# Side-chain replacements in a nanobody modelled against an ArsR family regulator

The starting design is a 113-residue nanobody (VHH), modelled against the face of a bacterial ArsR family transcriptional regulator where helices meet strands. Every structure and outcome described here is computed, and none is measured.

Target sequence: MLQEDSRTIAETIGARVGLSAAAVQRRIKRLRANGVIAREVAVLDPEAVGVGMTFIVAVEMEHGQRDVLDAFRKQALADAAVQQCYHVTGRTDFVLVVNCRDLSEFDAFTNRMFFDNCEVRHFTTSVVLDRIKAGLTIPLDGG

Starting design: EVQLVESGGGVVQPGGSLRLSCVASRIDYRLDFVAWYRQTPGNQRDWLATIVLTTITDYADSVKGRFTVSRDNAKNTVYLQMNSLRPEDTALYYCRDYNGLYWGQGTLVTVSS

Co-folded model of the target and the binder:
Amino acid sequence: MLQEDSRTIAETIGARVGLSAAAVQRRIKRLRANGVIAREVAVLDPEAVGVGMTFIVAVEMEHGQRDVLDAFRKQALADAAVQQCYHVTGRTDFVLVVNCRDLSEFDAFTNRMFFDNCEVRHFTTSVVLDRIKAGLTIPLDGG
Amino acid sequence: EVQLVESGGGVVQPGGSLRLSCVASRIDYRLDFVAWYRQTPGNQRDWLATIVLTTITDYADSVKGRFTVSRDNAKNTVYLQMNSLRPEDTALYYCRDYNGLYWGQGTLVTVSS
Repeated sequence: MLQEDSRTIAETIGARVGLSAAAVQRRIKRLRANGVIAREVAVLDPEAVGVGMTFIVAVEMEHGQRDVLDAFRKQALADAAVQQCYHVTGRTDFVLVVNCRDLSEFDAFTNRMFFDNCEVRHFTTSVVLDRIKAGLTIPLDGG
Repeated sequence: EVQLVESGGGVVQPGGSLRLSCVASRIDYRLDFVAWYRQTPGNQRDWLATIVLTTITDYADSVKGRFTVSRDNAKNTVYLQMNSLRPEDTALYYCRDYNGLYWGQGTLVTVSS
């Protein structure tokens, strides 16, 4: 399935830019090898896979010591509900993008991440009402 | 800088009803992502219900059908309507605001047989 999808994508790109599928695949392989393509992921429709709710969570840690921050990083990396985690400037220490099926699953998430397992002073949550623009695309210059 | 204040607890007989209230200490602080919890001595807090804005709600199986969470925009108040109360509902009841901060001191509900 994945190999067939990759070849189909290469054929589609080749038709648009006047290259064979093989030439496109060689160029993609080169971009992977030189690190320009860091990751390849499928972008899923949240509703199609049963993820009904997205939350943006700002987290303030009780202490700013490296060990405390590193423990939180590890916990966030391990939790499948955490789609994104950023260490940020300002009043808060981390900003998370969290996907859950519903509010009860989010409550369980807050218990394991904030109440049970770390030195979190406070957290503030915004419920995403509309995903107006939510991509991983990075703007390229001279592209 | 914002504190939550629960009220409306008391003593009721089994089968009775109570309505709990949750307000913020600042009038201009919107309570639009709030959950209710309860705690018995020696146990962890149990999640009961959550409301987002006025219409998005979810409930724990143990209270579904008996408890209703609601929000009055004009009063900036979140309620927990508790019906068909049972002795096992005896607990301290807390609200929690997920847009910020703190548990209050709680309001005690006692369902006496």

Numbering is sequential along each chain and follows no antibody scheme. The binder's F33, in CDR1, rests against target F55, L103, F106, T125 and V127. From CDR2, T50, V52 and D58 gather around target L103, while L53 reaches target L129. In CDR3, R96 lies against target F115 and F123, Y98 pairs backbones with target T125, and L101 meets target H122. Framework residues Y37, W47 and W103 cover the helical side of the site.

Each round is compared with the reference, the best design up to that point. All replacements are in the binder.

## Round 1

Introduce L to I at position 101 and the predicted result is an improvement in binding. Both CDR3 side chains lie against target H122. Elsewhere, binder R96 gains a hydrogen bond to the target F123 backbone, while F33 and Y98 lose some contacts. Isoleucine branches nearer the backbone and may reseat the loop, though the contacts do not clearly explain the gain. This variant becomes the reference.

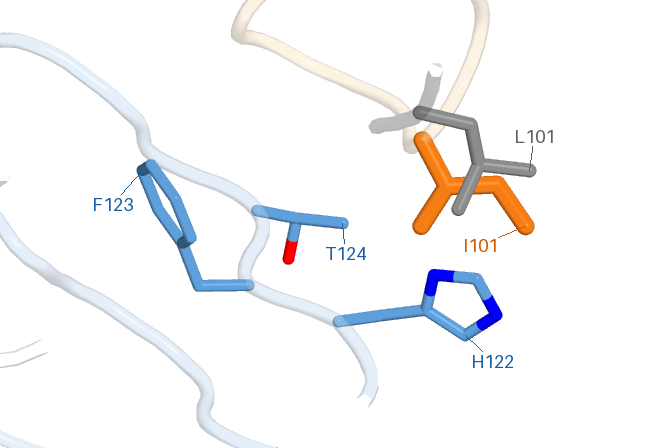
L to I at position 101 near target H122, F123 and T124, with the old side chain gray, the new one orange and target residues blue. Here and below, any dashes link polar atoms that lie close in one sampled model; the description keeps to bonds found in a majority of the models.

## Round 2

Engineered into the reference, L to I at position 31, F to M at 33, T to D at 54 and G to N at 100 together preserve predicted binding. Positions 31 and 54 make no lasting contact. M33 keeps target F55 and V127 and trades T125 for F106, suggesting that a long, flexible nonpolar chain can stand in for the ring. N100 pairs backbones with target F123, but binder I101 loses target H122. The reference stays.

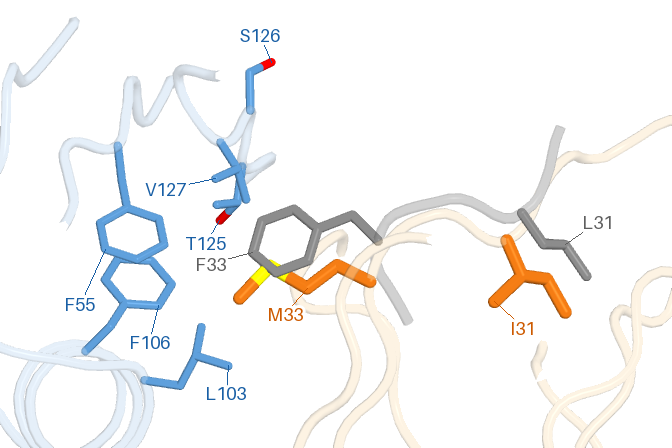
F to M at position 33 and L to I at 31, with target F55, F106, T125 and V127.

## Round 3

When introduced into this binder, F to I at position 33 and G to L at 100 severely impair predicted binding. I33 retains target V127 but loses F55 and T125, while L100 only grazes the target. Binder Y98 also loses its backbone pairing with target T125. Isoleucine may be too short for this hydrophobic patch, although either replacement could contribute. Neither is kept.

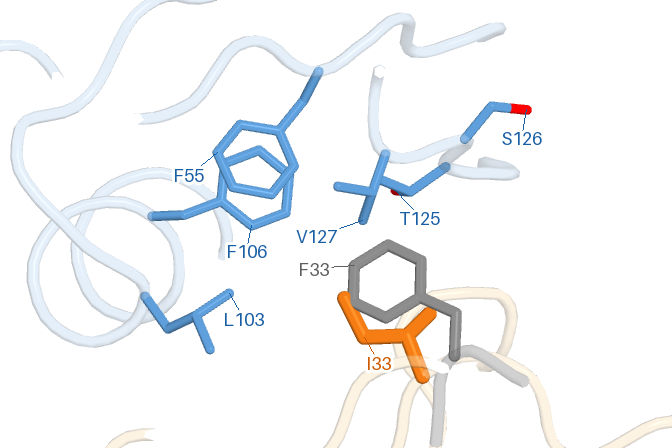
F to I at position 33, with target F55, T125 and V127.

## Round 4

Introduce F to V at position 33, Y to D at 98, G to Y at 100 and I to L at 101, and predicted binding declines steeply. The variant cannot be placed reliably, so its contacts are unknown. It shrinks the side chain facing target F55 and puts a charge beside the pairing with target T125. Both are plausible costs, but neither is isolated. The reference stays.

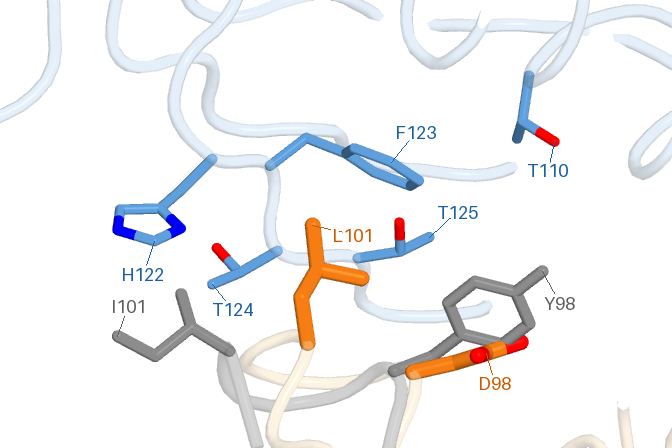
I to L at position 101 and Y to D at 98, laid onto the reference pose near target H122, F123 and T125.

## Round 5

Engineered into the reference, V to S at position 52 greatly loosens predicted binding. Valine in this CDR2 position touches target L103 and V127, whereas serine holds neither. Neighbouring binder L53 also loses target L129. A small polar group probably leaves these aliphatic side chains poorly covered. Valine is retained.

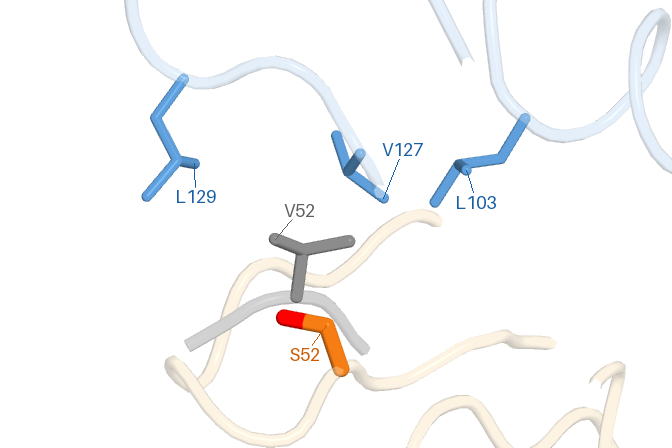
V to S at position 52, with target L103, V127 and L129.

## Round 6

When introduced into this binder, T to D at position 54 has essentially no effect on predicted binding. Neither side chain engages the target, so the added charge in CDR2 appears to have no partner to attract or repel. The reference stays.

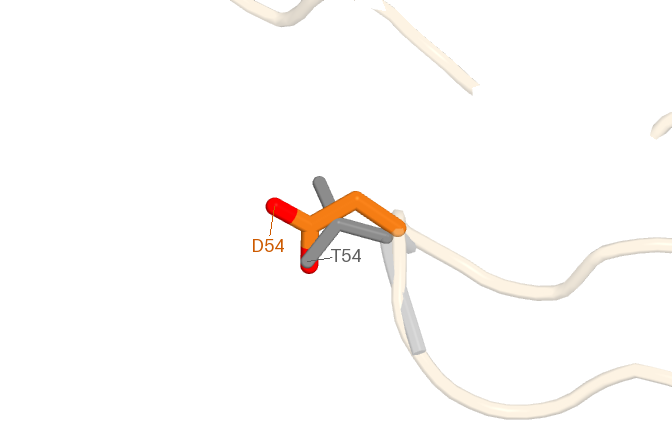
T to D at position 54, with no target residue close enough to be drawn.

## Round 7

Introduce D to S at position 58, R to Y at 96, Y to W at 98 and G to P at 100, and the prediction is a sharp decline in binding. No dependable complex emerges. The replaced D58, R96 and Y98 hydrogen-bond to the backbones of target S104, F123 and T125, respectively, and proline could also constrain CDR3. The cause cannot be singled out, and the set is discarded.

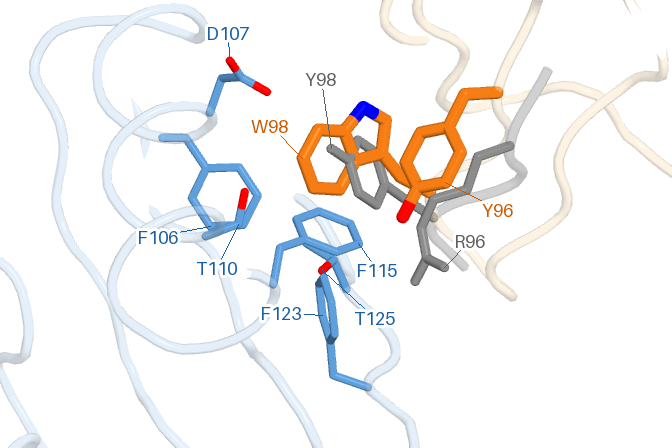
Y to W at position 98 and R to Y at 96, with target F106, F115, F123 and T125.

## Round 8

Engineered into the reference, R to W at position 96 and G to S at 100 tighten predicted binding. W96 gives up arginine's hydrogen bond to the target F123 backbone but lies against both F115 and F123. Its broad indole ring plausibly suits these phenylalanines better than a charged chain does. S100, like glycine, only brushes target F123 and T124, and binder Y98 gains side-chain contact with target T125. The pair is carried forward together.

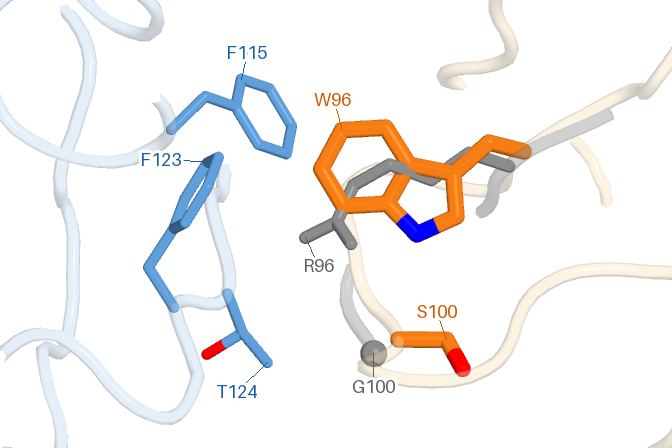
R to W at position 96 and G to S at 100, with target F115, F123 and T124.

## Round 9

When introduced into this binder, V to I at position 52, D to I at 58, W to H at 96 and S to A at 100 strongly impair predicted binding. The placement is too uncertain to yield contacts. Histidine offers target F115 and F123 a smaller, more polar ring, and isoleucine cannot make aspartate's side-chain hydrogen bond to target S104. Either might matter. The reference stays.

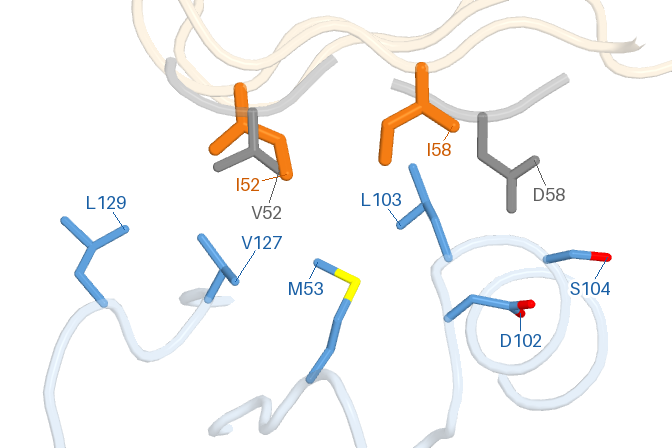
D to I at position 58 and V to I at 52, with target D102, L103, S104 and V127.

## Round 10

Introduce N to R at position 99 and the predicted result is a decline in binding. Asparagine skims target T124, T125 and S126, while arginine skims only T124 and T125. These small, uncharged residues offer no salt bridge, but so minor a contact change does not explain the loss. Asparagine is retained.

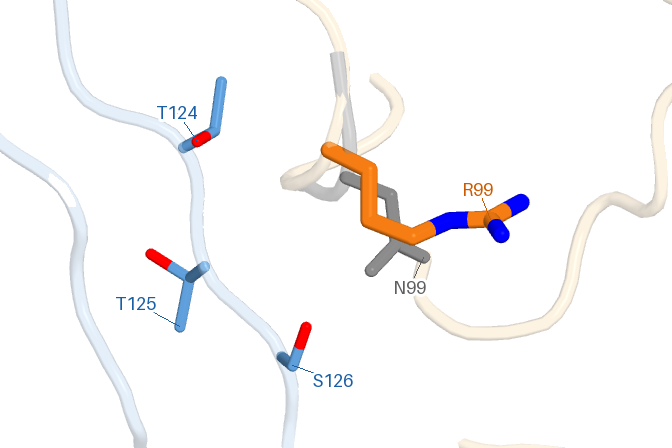
N to R at position 99, with target T124, T125 and S126.

## Round 11

Engineered into the reference, Y to S at position 29, R to K at 30, L to V at 53 and T to S at 55 tighten predicted binding. Only position 53 touches the target, meeting L129 before and after. Elsewhere, binder I56 reaches target M53, and binder Q44 and D58 gain hydrogen bonds to target D116 and S104, respectively. The smaller side chains may let the loops settle differently, but none can be credited alone. All four enter the reference.

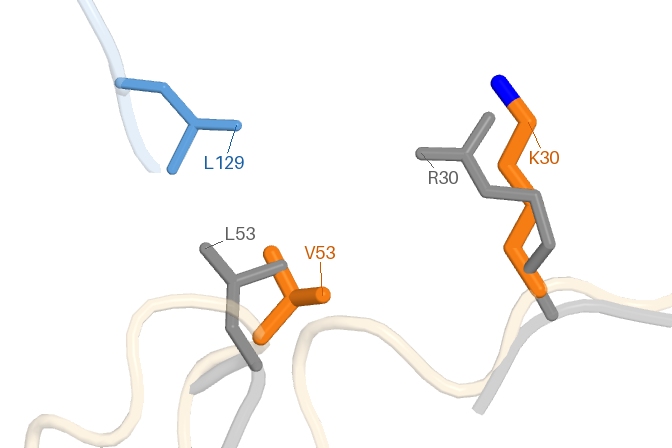
L to V at position 53 and R to K at 30, with target L129.

## Round 12

When introduced into this binder, F to W at position 33 and D to N at 58 severely impair predicted binding. No trustworthy arrangement is found. Tryptophan may overfill the space that F33 occupies among target F55, F106 and V127. Asparagine removes a like charge near target D102 but may disturb hydrogen bonding to S104. The effects are inseparable, and neither replacement is kept.

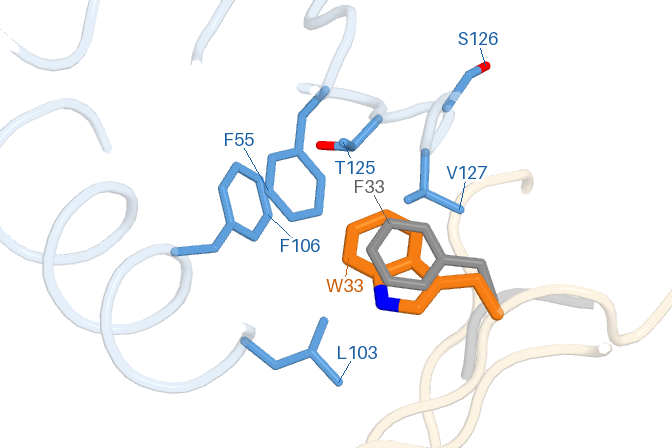
F to W at position 33, laid onto the reference pose with target F55, F106, T125 and V127.

## Round 13

Introduce I to L at position 56 and Y to F at 59, and predicted binding shows no appreciable shift. L56 keeps target M53 and adds L103, while F59 loses tyrosine's glancing contact with target S104. These conservative CDR2 changes appear tolerated together, but the added contact brings no net benefit. The reference stays.

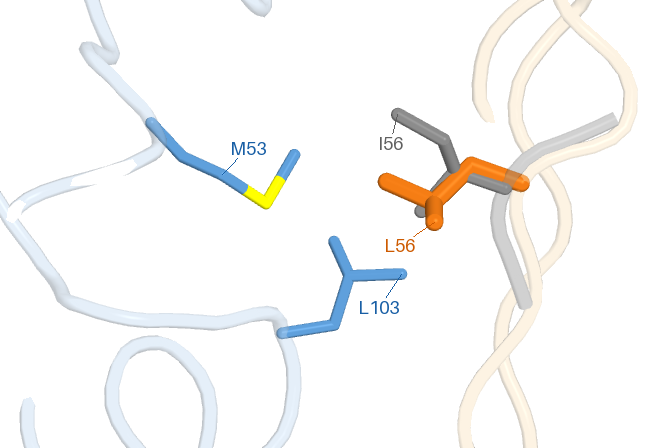
I to L at position 56, with target M53 and L103.

## Round 14

Engineered into the reference, F to N at position 33 greatly loosens predicted binding. Phenylalanine spans target F55, F106, T125, S126 and V127, whereas asparagine reaches only V127. Binder W96 and I56 also lose target F115 and M53, respectively. A short polar amide presumably cannot fill this largely hydrophobic patch, and the disturbance spreads. Phenylalanine is retained.

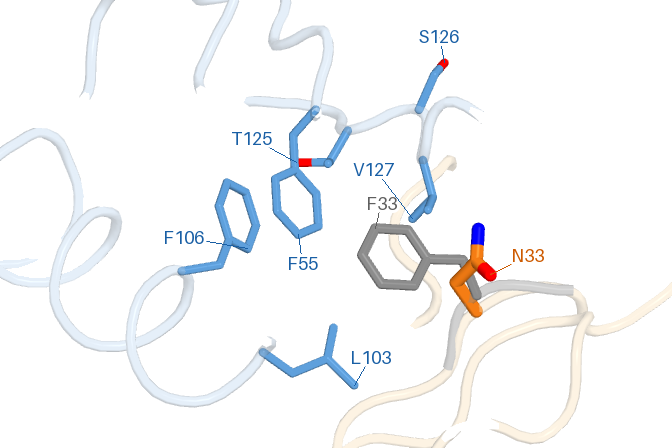
F to N at position 33, with target F55, F106, T125, S126 and V127.

## Round 15

When introduced into this binder, W to R at position 96 strongly impairs predicted binding. Arginine recovers its hydrogen bond to the target F123 backbone but loses F115. Binder I56 also leaves target M53, and N99 loses a hydrogen bond to target S126. This single reversal supports tryptophan as the main contributor in round 8, probably by covering both phenylalanines. Tryptophan is retained.

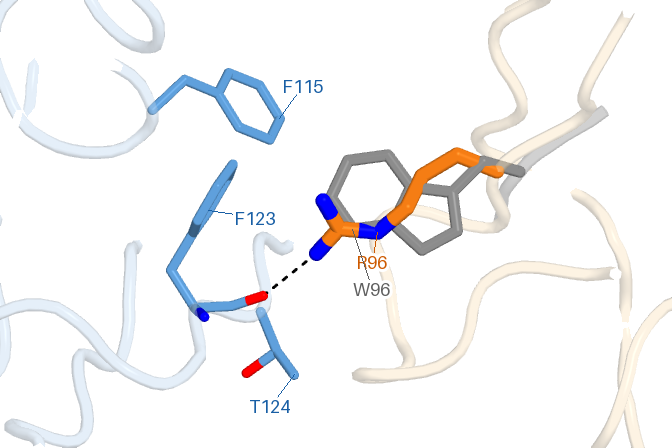
W to R at position 96, with target F115, F123 and T124.

## Round 16

Introduce F to R at position 33, V to I at 52, I to A at 56 and S to H at 100, and predicted binding falls steeply. The model finds no convincing placement. Arginine would bring a charge into the patch around target F55, and alanine may fall short of target M53, but neither effect is isolated. The reference stays.

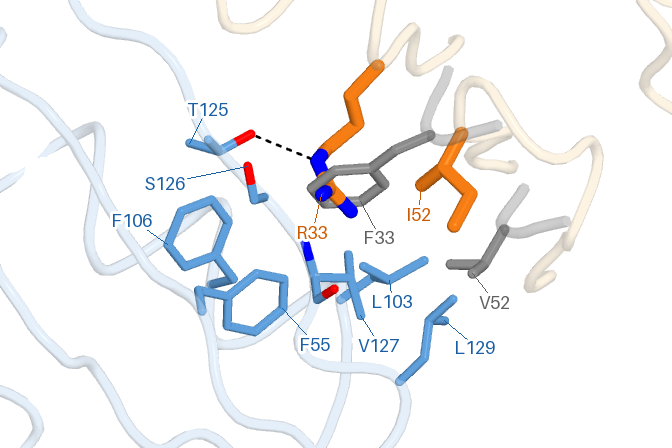
F to R at position 33 and V to I at 52, with target F55, L103, F106 and V127.

## Round 17

Engineered into the reference, F to M at position 33, V to L at 53, S to T at 55 and W to R at 96 greatly loosen predicted binding. M33 keeps most of phenylalanine's partners, L53 still meets target L129, and T55 remains out of contact. R96 touches target F115 but loses F123. Because that reversal alone is very costly in round 15, it could account for the result. The set is discarded.

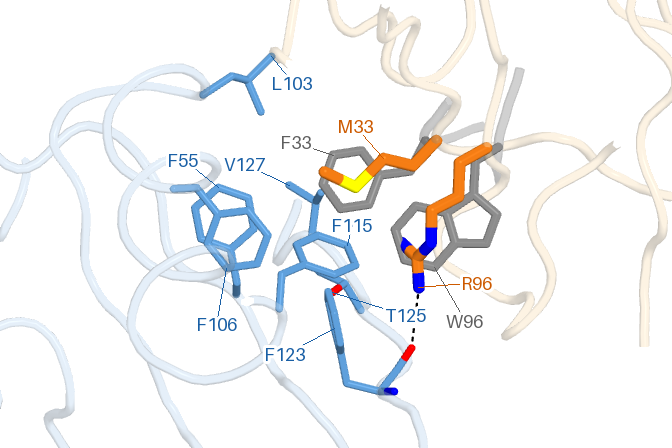
F to M at position 33 and W to R at 96, with target F55, F106, F115 and F123.

## The resulting design

The best design is the round 11 variant, which combines the replacements of rounds 1, 8 and 11. It is predicted to bind far better than the starting design, and its interface is modelled with confidence.

Final design: EVQLVESGGGVVQPGGSLRLSCVASRIDSKLDFVAWYRQTPGNQRDWLATIVVTSITDYADSVKGRFTVSRDNAKNTVYLQMNSLRPEDTALYYCWDYNSIYWGQGTLVTVSS

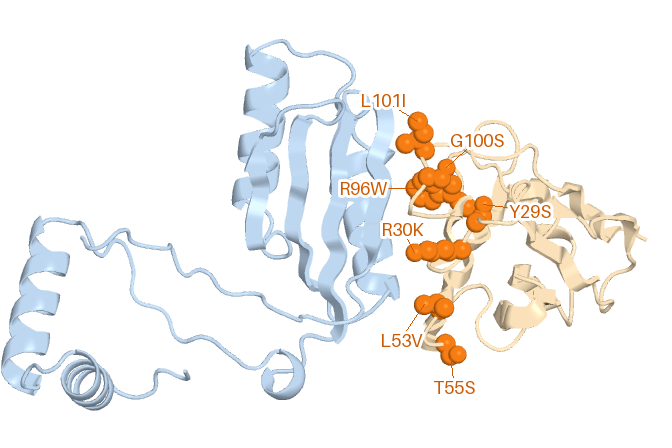
The whole final complex, with the target pale blue, the binder pale orange and side chains that differ from the start as orange spheres.

## What the predictions favor for this target

The predictions favor nonpolar coverage from three binder positions, each supported by a single replacement. Position 33 calls for a large hydrophobic side chain against target F55, F106 and V127, with phenylalanine the best supported and methionine tolerated in one combination. Position 96 favors tryptophan across target F115 and F123. Position 52 favors valine beside target L103.

Around this core, isoleucine is preferred to leucine at binder position 101, next to target H122. Aliphatic residues at 53 and 56 cover target L129 and M53, while position 54 accepts a negative charge. The best model also keeps hydrogen bonds from binder D58 to target S104, from N99 to target S126, and between the backbones of Y98 and target T125. D58 and Y98 are never replaced alone, so their necessity remains uncertain.

The predictions disfavor small polar residues at 33 and 52, and arginine at 96 or 99. More tentatively, because they appear only in combinations, isoleucine, valine, tryptophan and arginine are best avoided at 33.